# Recognition of a KTSC domain by a helical minibinder

The KTSC domain-containing protein from Bacillaceae poses a problem of mixed chemistry. Its β-strands display nonpolar side chains beside arginines, amides and a glutamate, with a histidine on an adjoining loop. A partner covering such a surface must compensate the polar groups for the water they lose.

Target sequence: MFQFIESRHGFDMYLASYNGENYVIQYEPSSDTIRQMRPYTESSSTVSRLFQSYISSAQNNPPQ

Starting binder, 88 residues with two helices: SMTPKEKAEEILRKIAEDAVAFVELMARLNASLGEAIRKVKEPGGEGSPEERLREVESKKSIIKGVKEIYEANFKDLLKELKEVLKKI

The predicted pose of the binder on its target:
């Protein structure tokens, strides 16, 4: 599950929940890049993949 | 293209905006953490004691993550500002 927190200077912050852990993600839309994710764990690559799928869907179907 | 002075002004504006956003977001997150802590201390609170403690730890983790991301962003902006100021 992913939730938008805020946007500043072309960076978007998201909250992600995965396997009982919460991740804070800094995403740069202009480059389609995850700039930072905290914490960094062995699950971070999975969270990154799920986030990129979520963002791809959200960009094609913007939420109201 | 931007002059060094204009670039410095842009960077200063970004720093000021980020500082306000950081303070506001941290205030909301700390209030949420405080609420979670109070629920651990209240008799007859919702959820198991273990679930309530996990919520507290979850909120502390989010606060740490937000702080670390903002700190990295501030450090990057300050480095950029220092380089631009050398050109004025």
């Amino acid at each position: 599950m992913f939730q938008f927190i805020e946007s500043r200077h072309g960076f978007d912050m998201y909250l992600a929940s995965y396997n009982g852990e919460n991740y804070v993600i800094q995403y740069e839309p202009s480059s389609d890049t995850i700039r930072q994710m905290r914490p960094y764990t062995e699950s971070s690559s999975t969270v990154s993949r799920l986030f990129q799928s979520y963002i791809s869907s959200a960009q094609n179907n913007p939420p109201q | 293209s931007m002059t060094p002075k204009e670039k410095a002004e842009e960077i200063l504006r970004k720093i000021a905006e980020d500082a306000v956003a950081f303070v506001e977001l941290m205030a909301r997150l700390n209030a949420s953490l405080g609420e979670a802590i109070r629920k651990v201390k209240e008799p007859g609170g919702e959820g198991s004691p273990e679930e309530r403690l996990r919520e507290v730890e979850s909120k502390k983790s989010i606060i740490k993550g937000v702080k670390e991301i903002y700190e990295a962003n501030f450090k990057d902006l300050l480095k950029e500002l220092k380089e631009v100021l050398k050109k004025i």

All structures and effects described here come from computation, not experiment. Each variant is compared with the baseline, the best design so far, and its mutations are dropped unless stated otherwise. Residues belong to the binder unless assigned to the target.

## Both helices against the strands

The first variant combines Ser58Asn, Ser61Trp and Gly65Val in helix 2. Ser58 hydrogen-bonds to target Asn22, which Ser61 grazes, while Gly65 just reaches target Val24 and Arg38. The binder bearing these mutations is predicted to stick far worse than the baseline. No reliable binding arrangement emerges. Added bulk may crowd the strands, but no single mutation can be blamed.

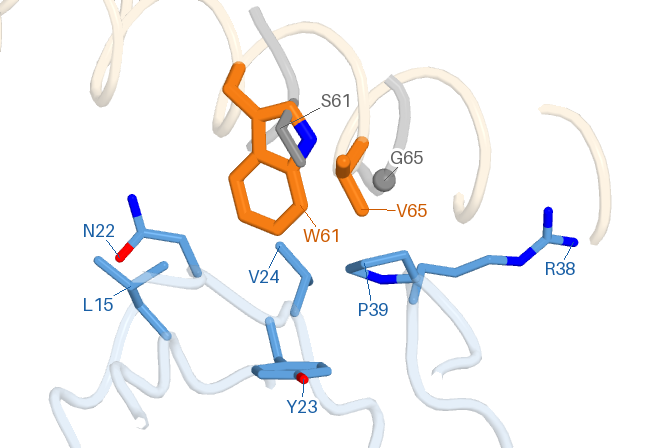
Ser61Trp and Gly65Val near target Asn22, Val24 and Arg38, with old side chains gray, new ones orange and target residues blue. Only one of the repeated predictions is pictured each time, with dashes for its possible hydrogen bonds; the discussion ignores those that don't recur across predictions.

Ala21Asp changes a helix 1 residue resting on target Arg8. With this substitution, the binder is expected to bind less strongly. Asp21 forms a salt bridge with that arginine, but Leu25 leaves target Ile5 and Tyr70 loses its hydrogen bond to target Glu6. The rearrangement may cost more than new ion pairs repay.

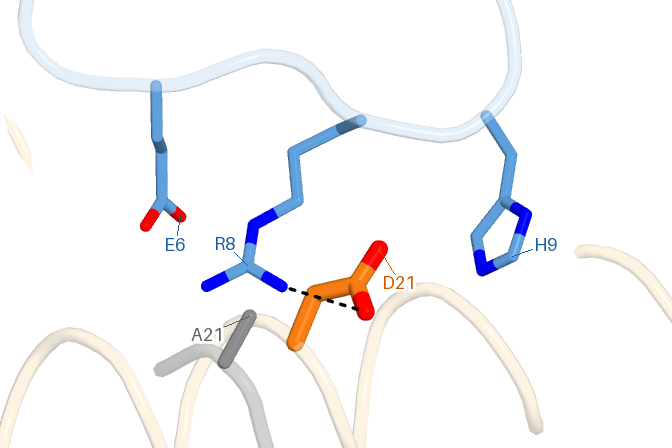
Ala21Asp beside target Glu6, Arg8 and His9.

Ile62Leu alters a helix 2 side chain lying against target Leu15 and Asn22. Following this mutation, the binder is predicted to bind less tightly. Leucine keeps target Leu15 but trades target Asn22 for Val24. Since the two side chains are isomers, shape probably matters here.

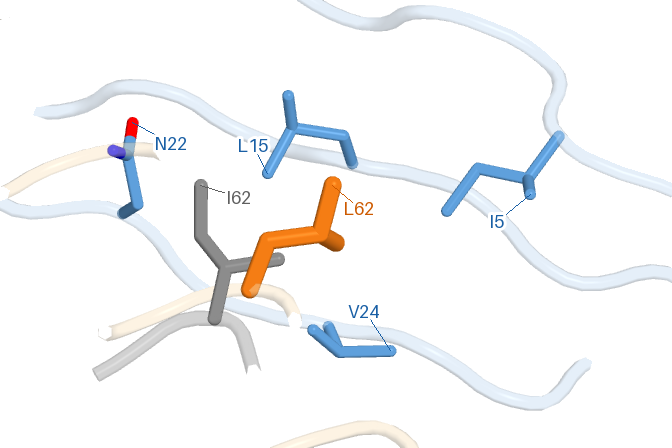
Ile62Leu among target Ile5, Leu15, Asn22 and Val24.

## Helix 2 and the periphery

Glu24Lys, Ala72Ser and Val84Ala come together. Ala72 in helix 2 brushes target Gln36, while the other two residues make no lasting contact. The combination is expected to raise affinity and becomes the baseline. Ser72 hydrogen-bonds to target Gln36, a plausible source of the gain, although its effect is not isolated.

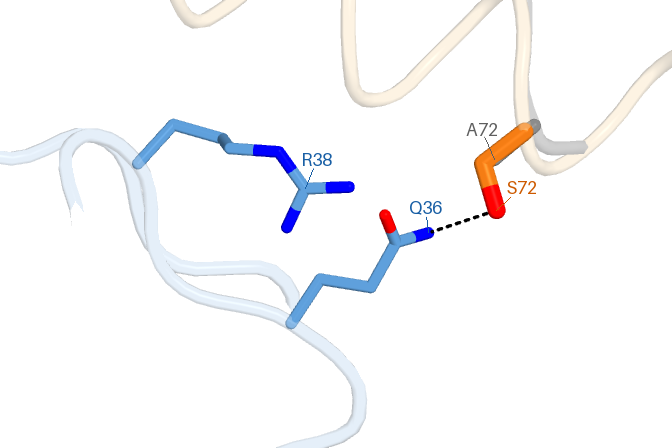
Ala72Ser with target Gln36 and Arg38.

Gly65Asn adds a side chain where glycine scarcely meets target Val24 and Arg38. The predicted effect on binding is favorable, and the mutation is kept. Asn65 packs against both residues, probably filling spare room, and replacing glycine may also steady the helix.

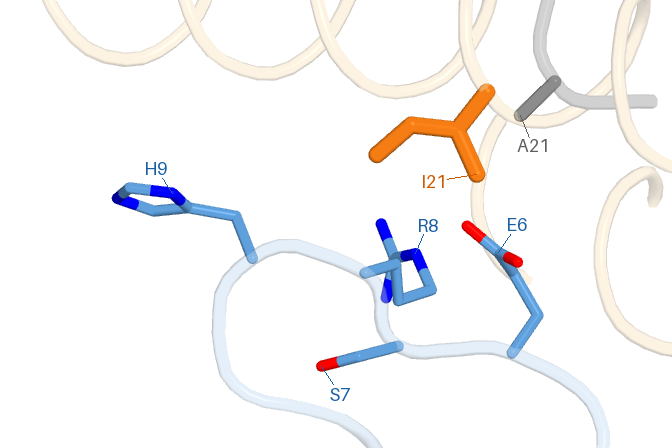
Gly65Asn with target Val24 and Arg38.*The draft above omits a variant and mislabels a figure. The following text replaces everything from the paragraph beginning "Gly65Asn adds" onward.*

Ala21Ile, Arg28Asn and Glu68Ala span both helices. Ala21 sits by target Arg8, Arg28 grazes target Ile5, and Glu68 forms a salt bridge with target Arg38. The predicted effect on binding is strongly unfavorable. The complex cannot be modelled with confidence, so the lost charge pair and crowding at position 21 remain only possible causes.

Gly65Asn adds a side chain where glycine scarcely meets target Val24 and Arg38. The binder bearing it is predicted to stick better, and the mutation is kept. Asn65 packs against both residues, probably filling spare room, and replacing glycine may also steady the helix.

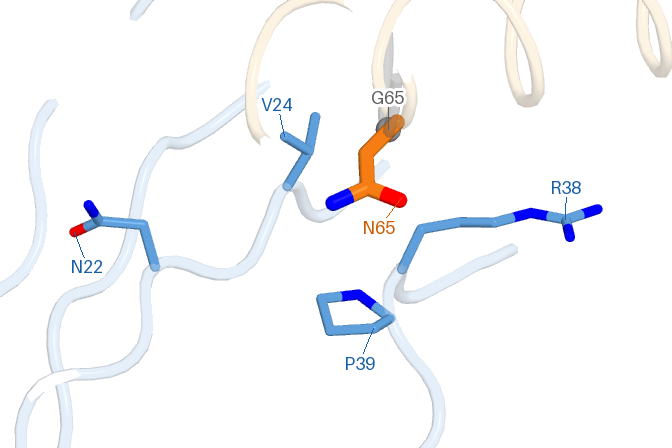
Gly65Asn with target Asn22, Val24, Arg38 and Pro39.

Ile88Leu changes the terminal residue, which has no stable target contact. The binder is expected to bind with about the same strength, so the baseline stands. Leucine likewise stays clear of the target.

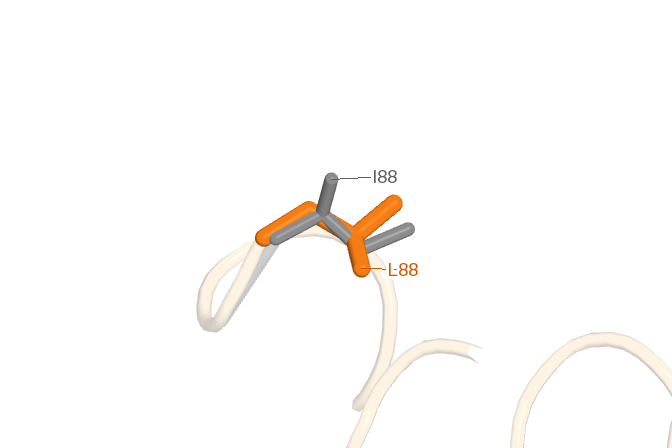
Ile88Leu, with no target residue close enough to be drawn.

Ile88Leu returns with Glu55Lys and Asn65Ala. Of the old residues, only Asn65 engages the target, at Val24 and Arg38. Following these mutations, the binder is predicted to bind more tightly, and all three carry forward. Ala65 preserves both contacts, suggesting that a small, helix-favoring residue suffices. Lys55 and Leu88 find no steady partner but could contribute indirectly.

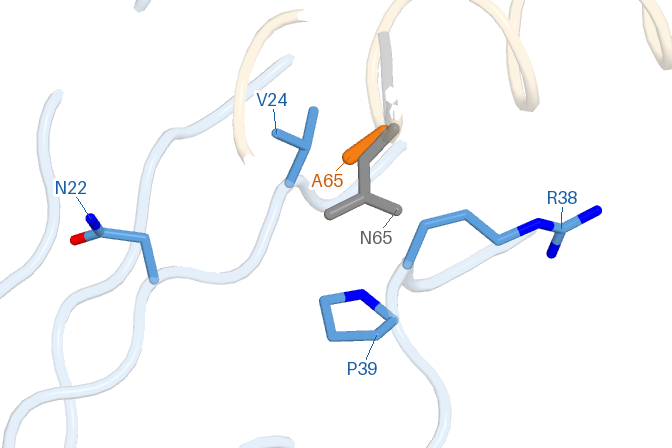
Asn65Ala facing target Val24 and Arg38.

## The histidine loop and the central patch

Lys14Leu, Ser58Asp and Ile69Thr touch three sites. Lys14 lies against target His9, Ser58 bonds to target Asn22, and Ile69 spans target Met13, Val24, Gln26, Gln36 and Arg38. The set is expected to lower affinity sharply. Leu14 retains its contact, but Asp58 loses the hydrogen bond and Thr69 keeps only target Val24. Lost central packing probably contributes.

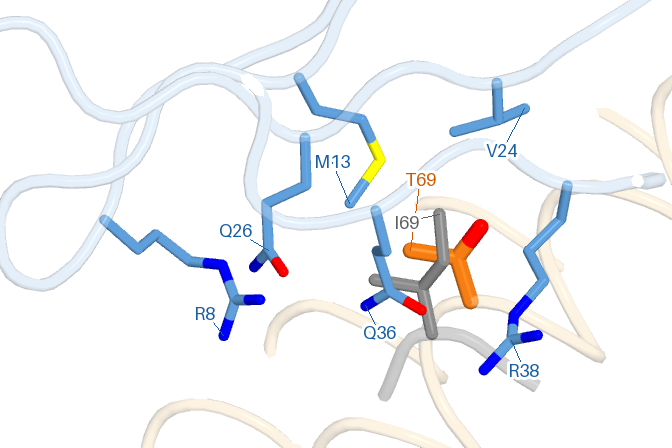
Ile69Thr among target Met13, Val24, Gln26, Gln36 and Arg38.

Asp18His replaces a helix 1 carboxylate that now pairs with target Arg8 and hydrogen-bonds to target His9. The computed effect on binding is strongly unfavorable. His18 only skims target His9 and Phe11, apparently unable to replace the compact negative charge.

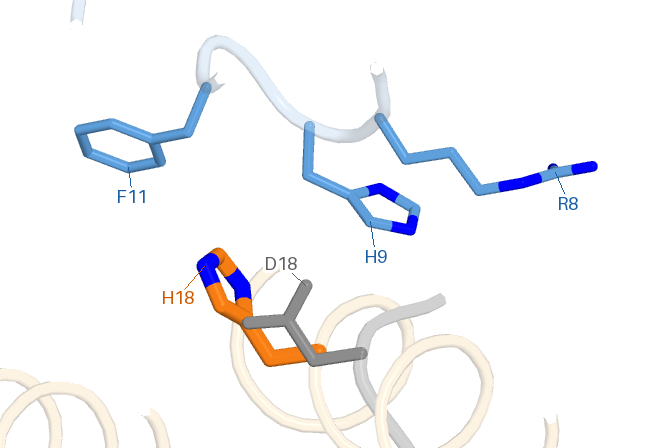
Asp18His near target Arg8, His9 and Phe11.

Ile62Arg, Glu68Pro and Asn73Gln all lie in helix 2. Ile62 covers target Leu15 and Asn22, Glu68 pairs with target Arg38, and Asn73 now hydrogen-bonds to target Arg8 and Gln26. This binder is predicted to stick far worse. It has no dependable placement, perhaps because proline distorts the helix and arginine puts charge on a nonpolar patch.

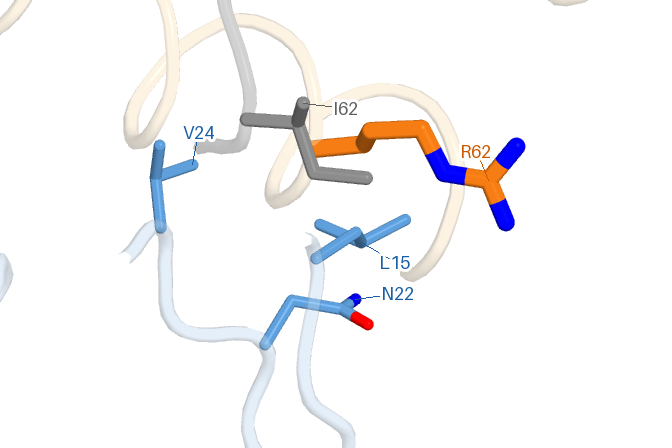
Ile62Arg beside target Leu15, Asn22 and Val24.

Lys14Ile exchanges the flexible chain lying on target His9 for a branched one. Bearing it, the binder is expected to bind much less strongly. Ile14 still touches the histidine, but Glu17 loses its bond to that residue's backbone, and Asp18 stops packing against target Arg8 and His9. The damage may therefore pass through neighboring residues.

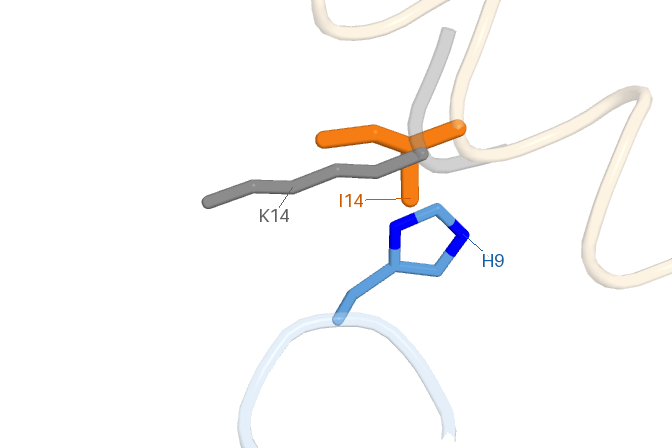
Lys14Ile against target His9.

## The polar network around target Arg8

Glu17Asp, Asn30Lys and Asn73Asp follow. Glu17 packs against target Arg8 and His9 and bonds to the latter's backbone, Asn30 has no steady partner, and Asn73 links target Arg8 and Gln26. The binder is predicted to bind less tightly. Asp73 gains salt bridges to target Arg8 and Arg35 and Lys30 stays free, but the shorter Asp17 loses its hold, which may outweigh the gains.

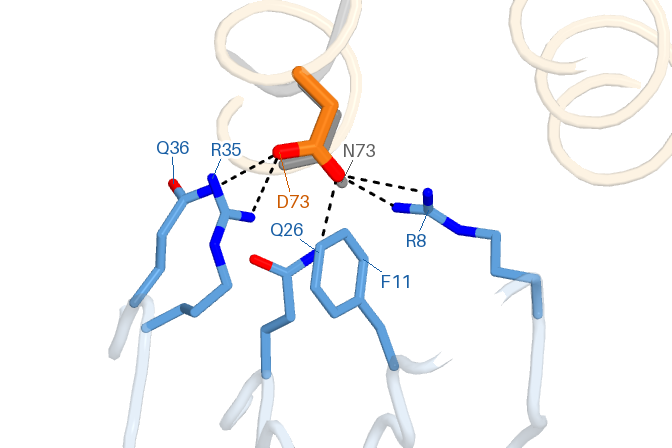
Asn73Asp among target Arg8, Gln26, Arg35 and Gln36.

Asn73Thr alone alters the link between target Arg8 and Gln26. It is expected to lower affinity. Threonine bonds only to the glutamine, and Glu17 loses its bond to the target backbone, suggesting that the amide supports the wider network better.

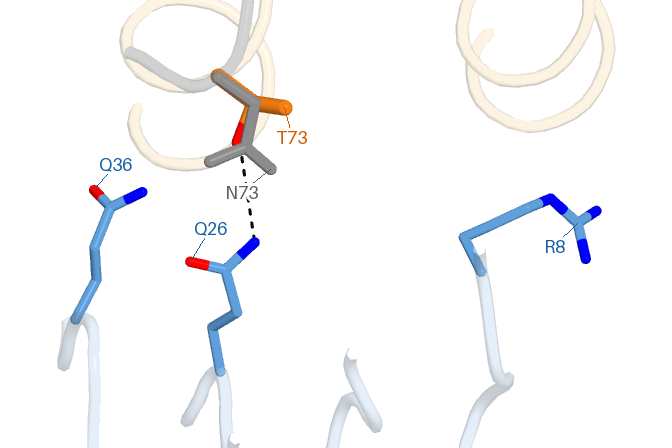
Asn73Thr with target Arg8, Gln26 and Gln36.

Lys14Ile, Asp18Thr and Ser72Asn change two partners of target His9 and one of target Gln36. The predicted effect on binding is unfavorable. Ile14 and Asn72 keep their partners, while Thr18 hardly reaches target Arg8 and His9, so the missing salt bridge is a likely cost. The contacts do not explain why the decline is milder than with Lys14Ile alone.

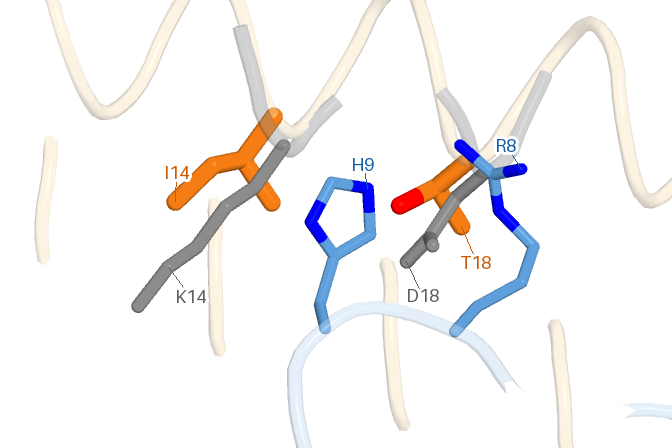
Asp18Thr and Lys14Ile near target Arg8 and His9.

## The center and its flanks

Ile69Gln places an amide where isoleucine covers target Met13, Val24 and their polar neighbors. The binder bearing it is predicted to stick far worse. Gln69 hydrogen-bonds to target Gln36 and Arg38 but loses target Met13. Nonpolar burial seems more valuable here than added hydrogen bonds.

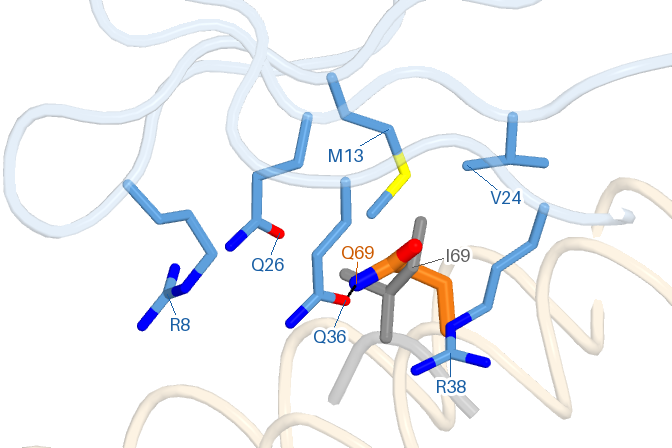
Ile69Gln among target Met13, Val24, Gln26, Gln36 and Arg38.

Glu17Ser, Leu25Arg and Asn73Thr affect, respectively, the hold on the target loop, the packing against target Ile5, and the bonds to target Arg8 and Gln26. This binder is expected to bind much less strongly. Arg25 pairs with target Glu6 instead, Ser17 merely brushes target His9, and Thr73 retains only target Gln26. Several losses probably accumulate.

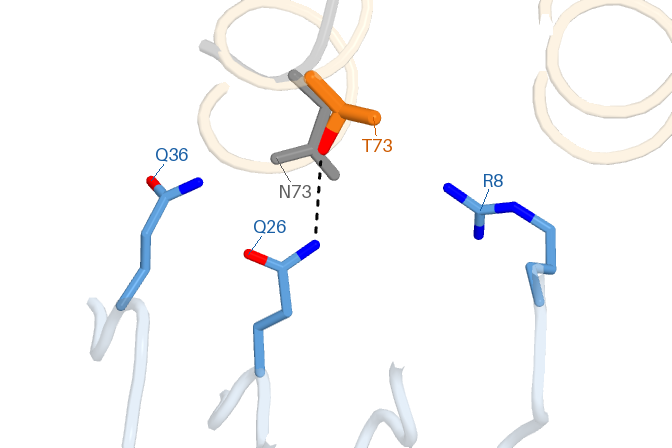
Asn73Thr beside target Arg8, Gln26 and Gln36.

Ser58Leu, Glu68Gln and Ile69Asn replace the partner of target Asn22, the counter-charge to target Arg38 and the central isoleucine. Following these mutations, the binder is predicted to bind far less tightly. No trustworthy complex results. This agrees with the other polar replacements at position 69, though all three mutations may contribute.

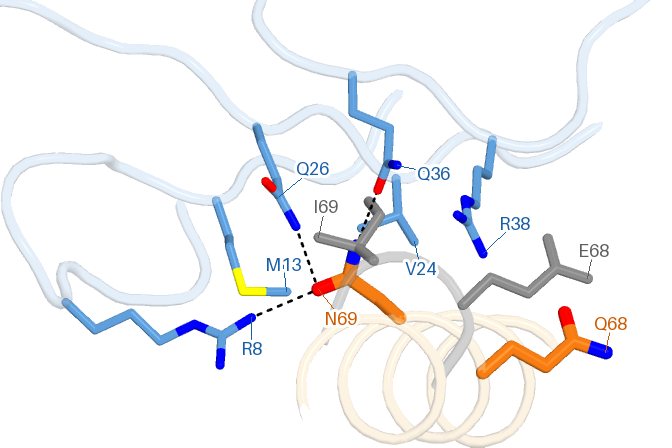
Ile69Asn and Glu68Gln near target Met13, Val24, Gln36 and Arg38.

Glu17Gly, Ser58Met and Ile62Phe change residues that meet the target at Arg8 and His9, at Asn22, and at Leu15 and Asn22, respectively. The set is expected to lower affinity. Phe62 reaches target Ile5, Leu15 and Val24, but Met58 makes only glancing contacts and Gly17 offers just a backbone bond to target Arg8. The aromatic packing apparently fails to offset the lost side-chain hydrogen bonds.

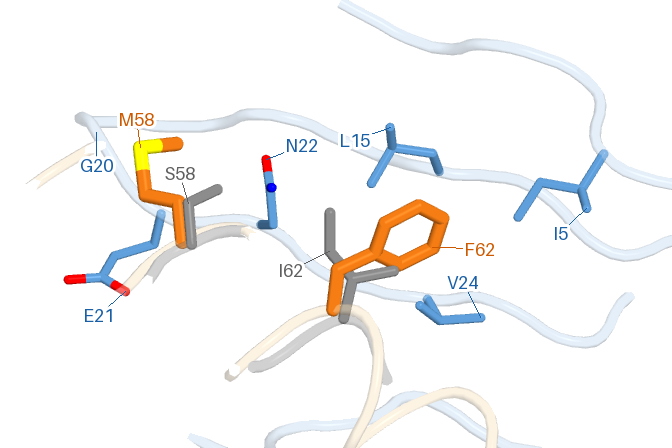
Ile62Phe and Ser58Met near target Ile5, Leu15, Asn22 and Val24.

## The whole interface

The best design carries Glu24Lys, Glu55Lys, Gly65Ala, Ala72Ser, Val84Ala and Ile88Leu. Its interface is modelled with confidence, and it is predicted to bind far better than the starting binder.

Final sequence: SMTPKEKAEEILRKIAEDAVAFVKLMARLNASLGEAIRKVKEPGGEGSPEERLRKVESKKSIIKAVKEIYESNFKDLLKELKEALKKL

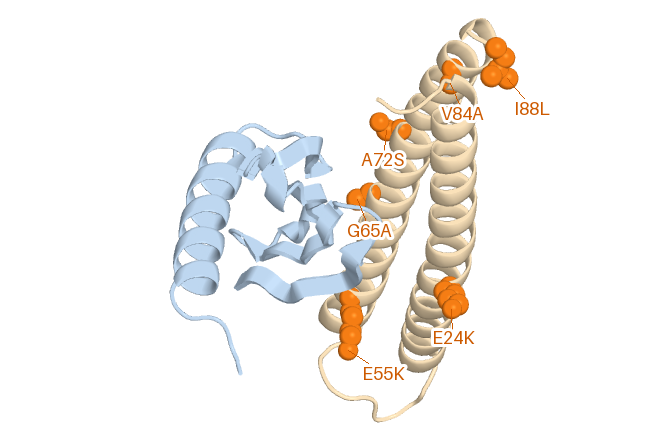
The final complex, with the target pale blue, the binder pale orange and side chains that differ from the start as orange spheres.

The predictions favor a closely fitted nonpolar center: Ile69 over target Met13 and Val24, Ile62 on target Leu15, and a modest side chain such as alanine at position 65. Val66 and Leu25 extend this packing to target Val24 and Ile5.

Around it, they favor polar groups of suitable reach. Lys14, Glu17 and Asp18 hold the target's Arg8 and His9 segment, while Asn73 links target Arg8 and Gln26. In the model, Ser58, Tyr70 and Ser72 hydrogen-bond to target Asn22, Glu6 and Gln36, respectively, and Glu68 and Asp76 balance target Arg38 and Arg35.

They disfavor polar residues at position 69, isoleucine at 14, and loss of the carboxylate at 18. Evidence from combined mutations also cautions against shortening Glu17, adding bulk at 61 and 65, or placing proline in helix 2. A new salt bridge or hydrogen bond appears most useful when the existing contacts survive it.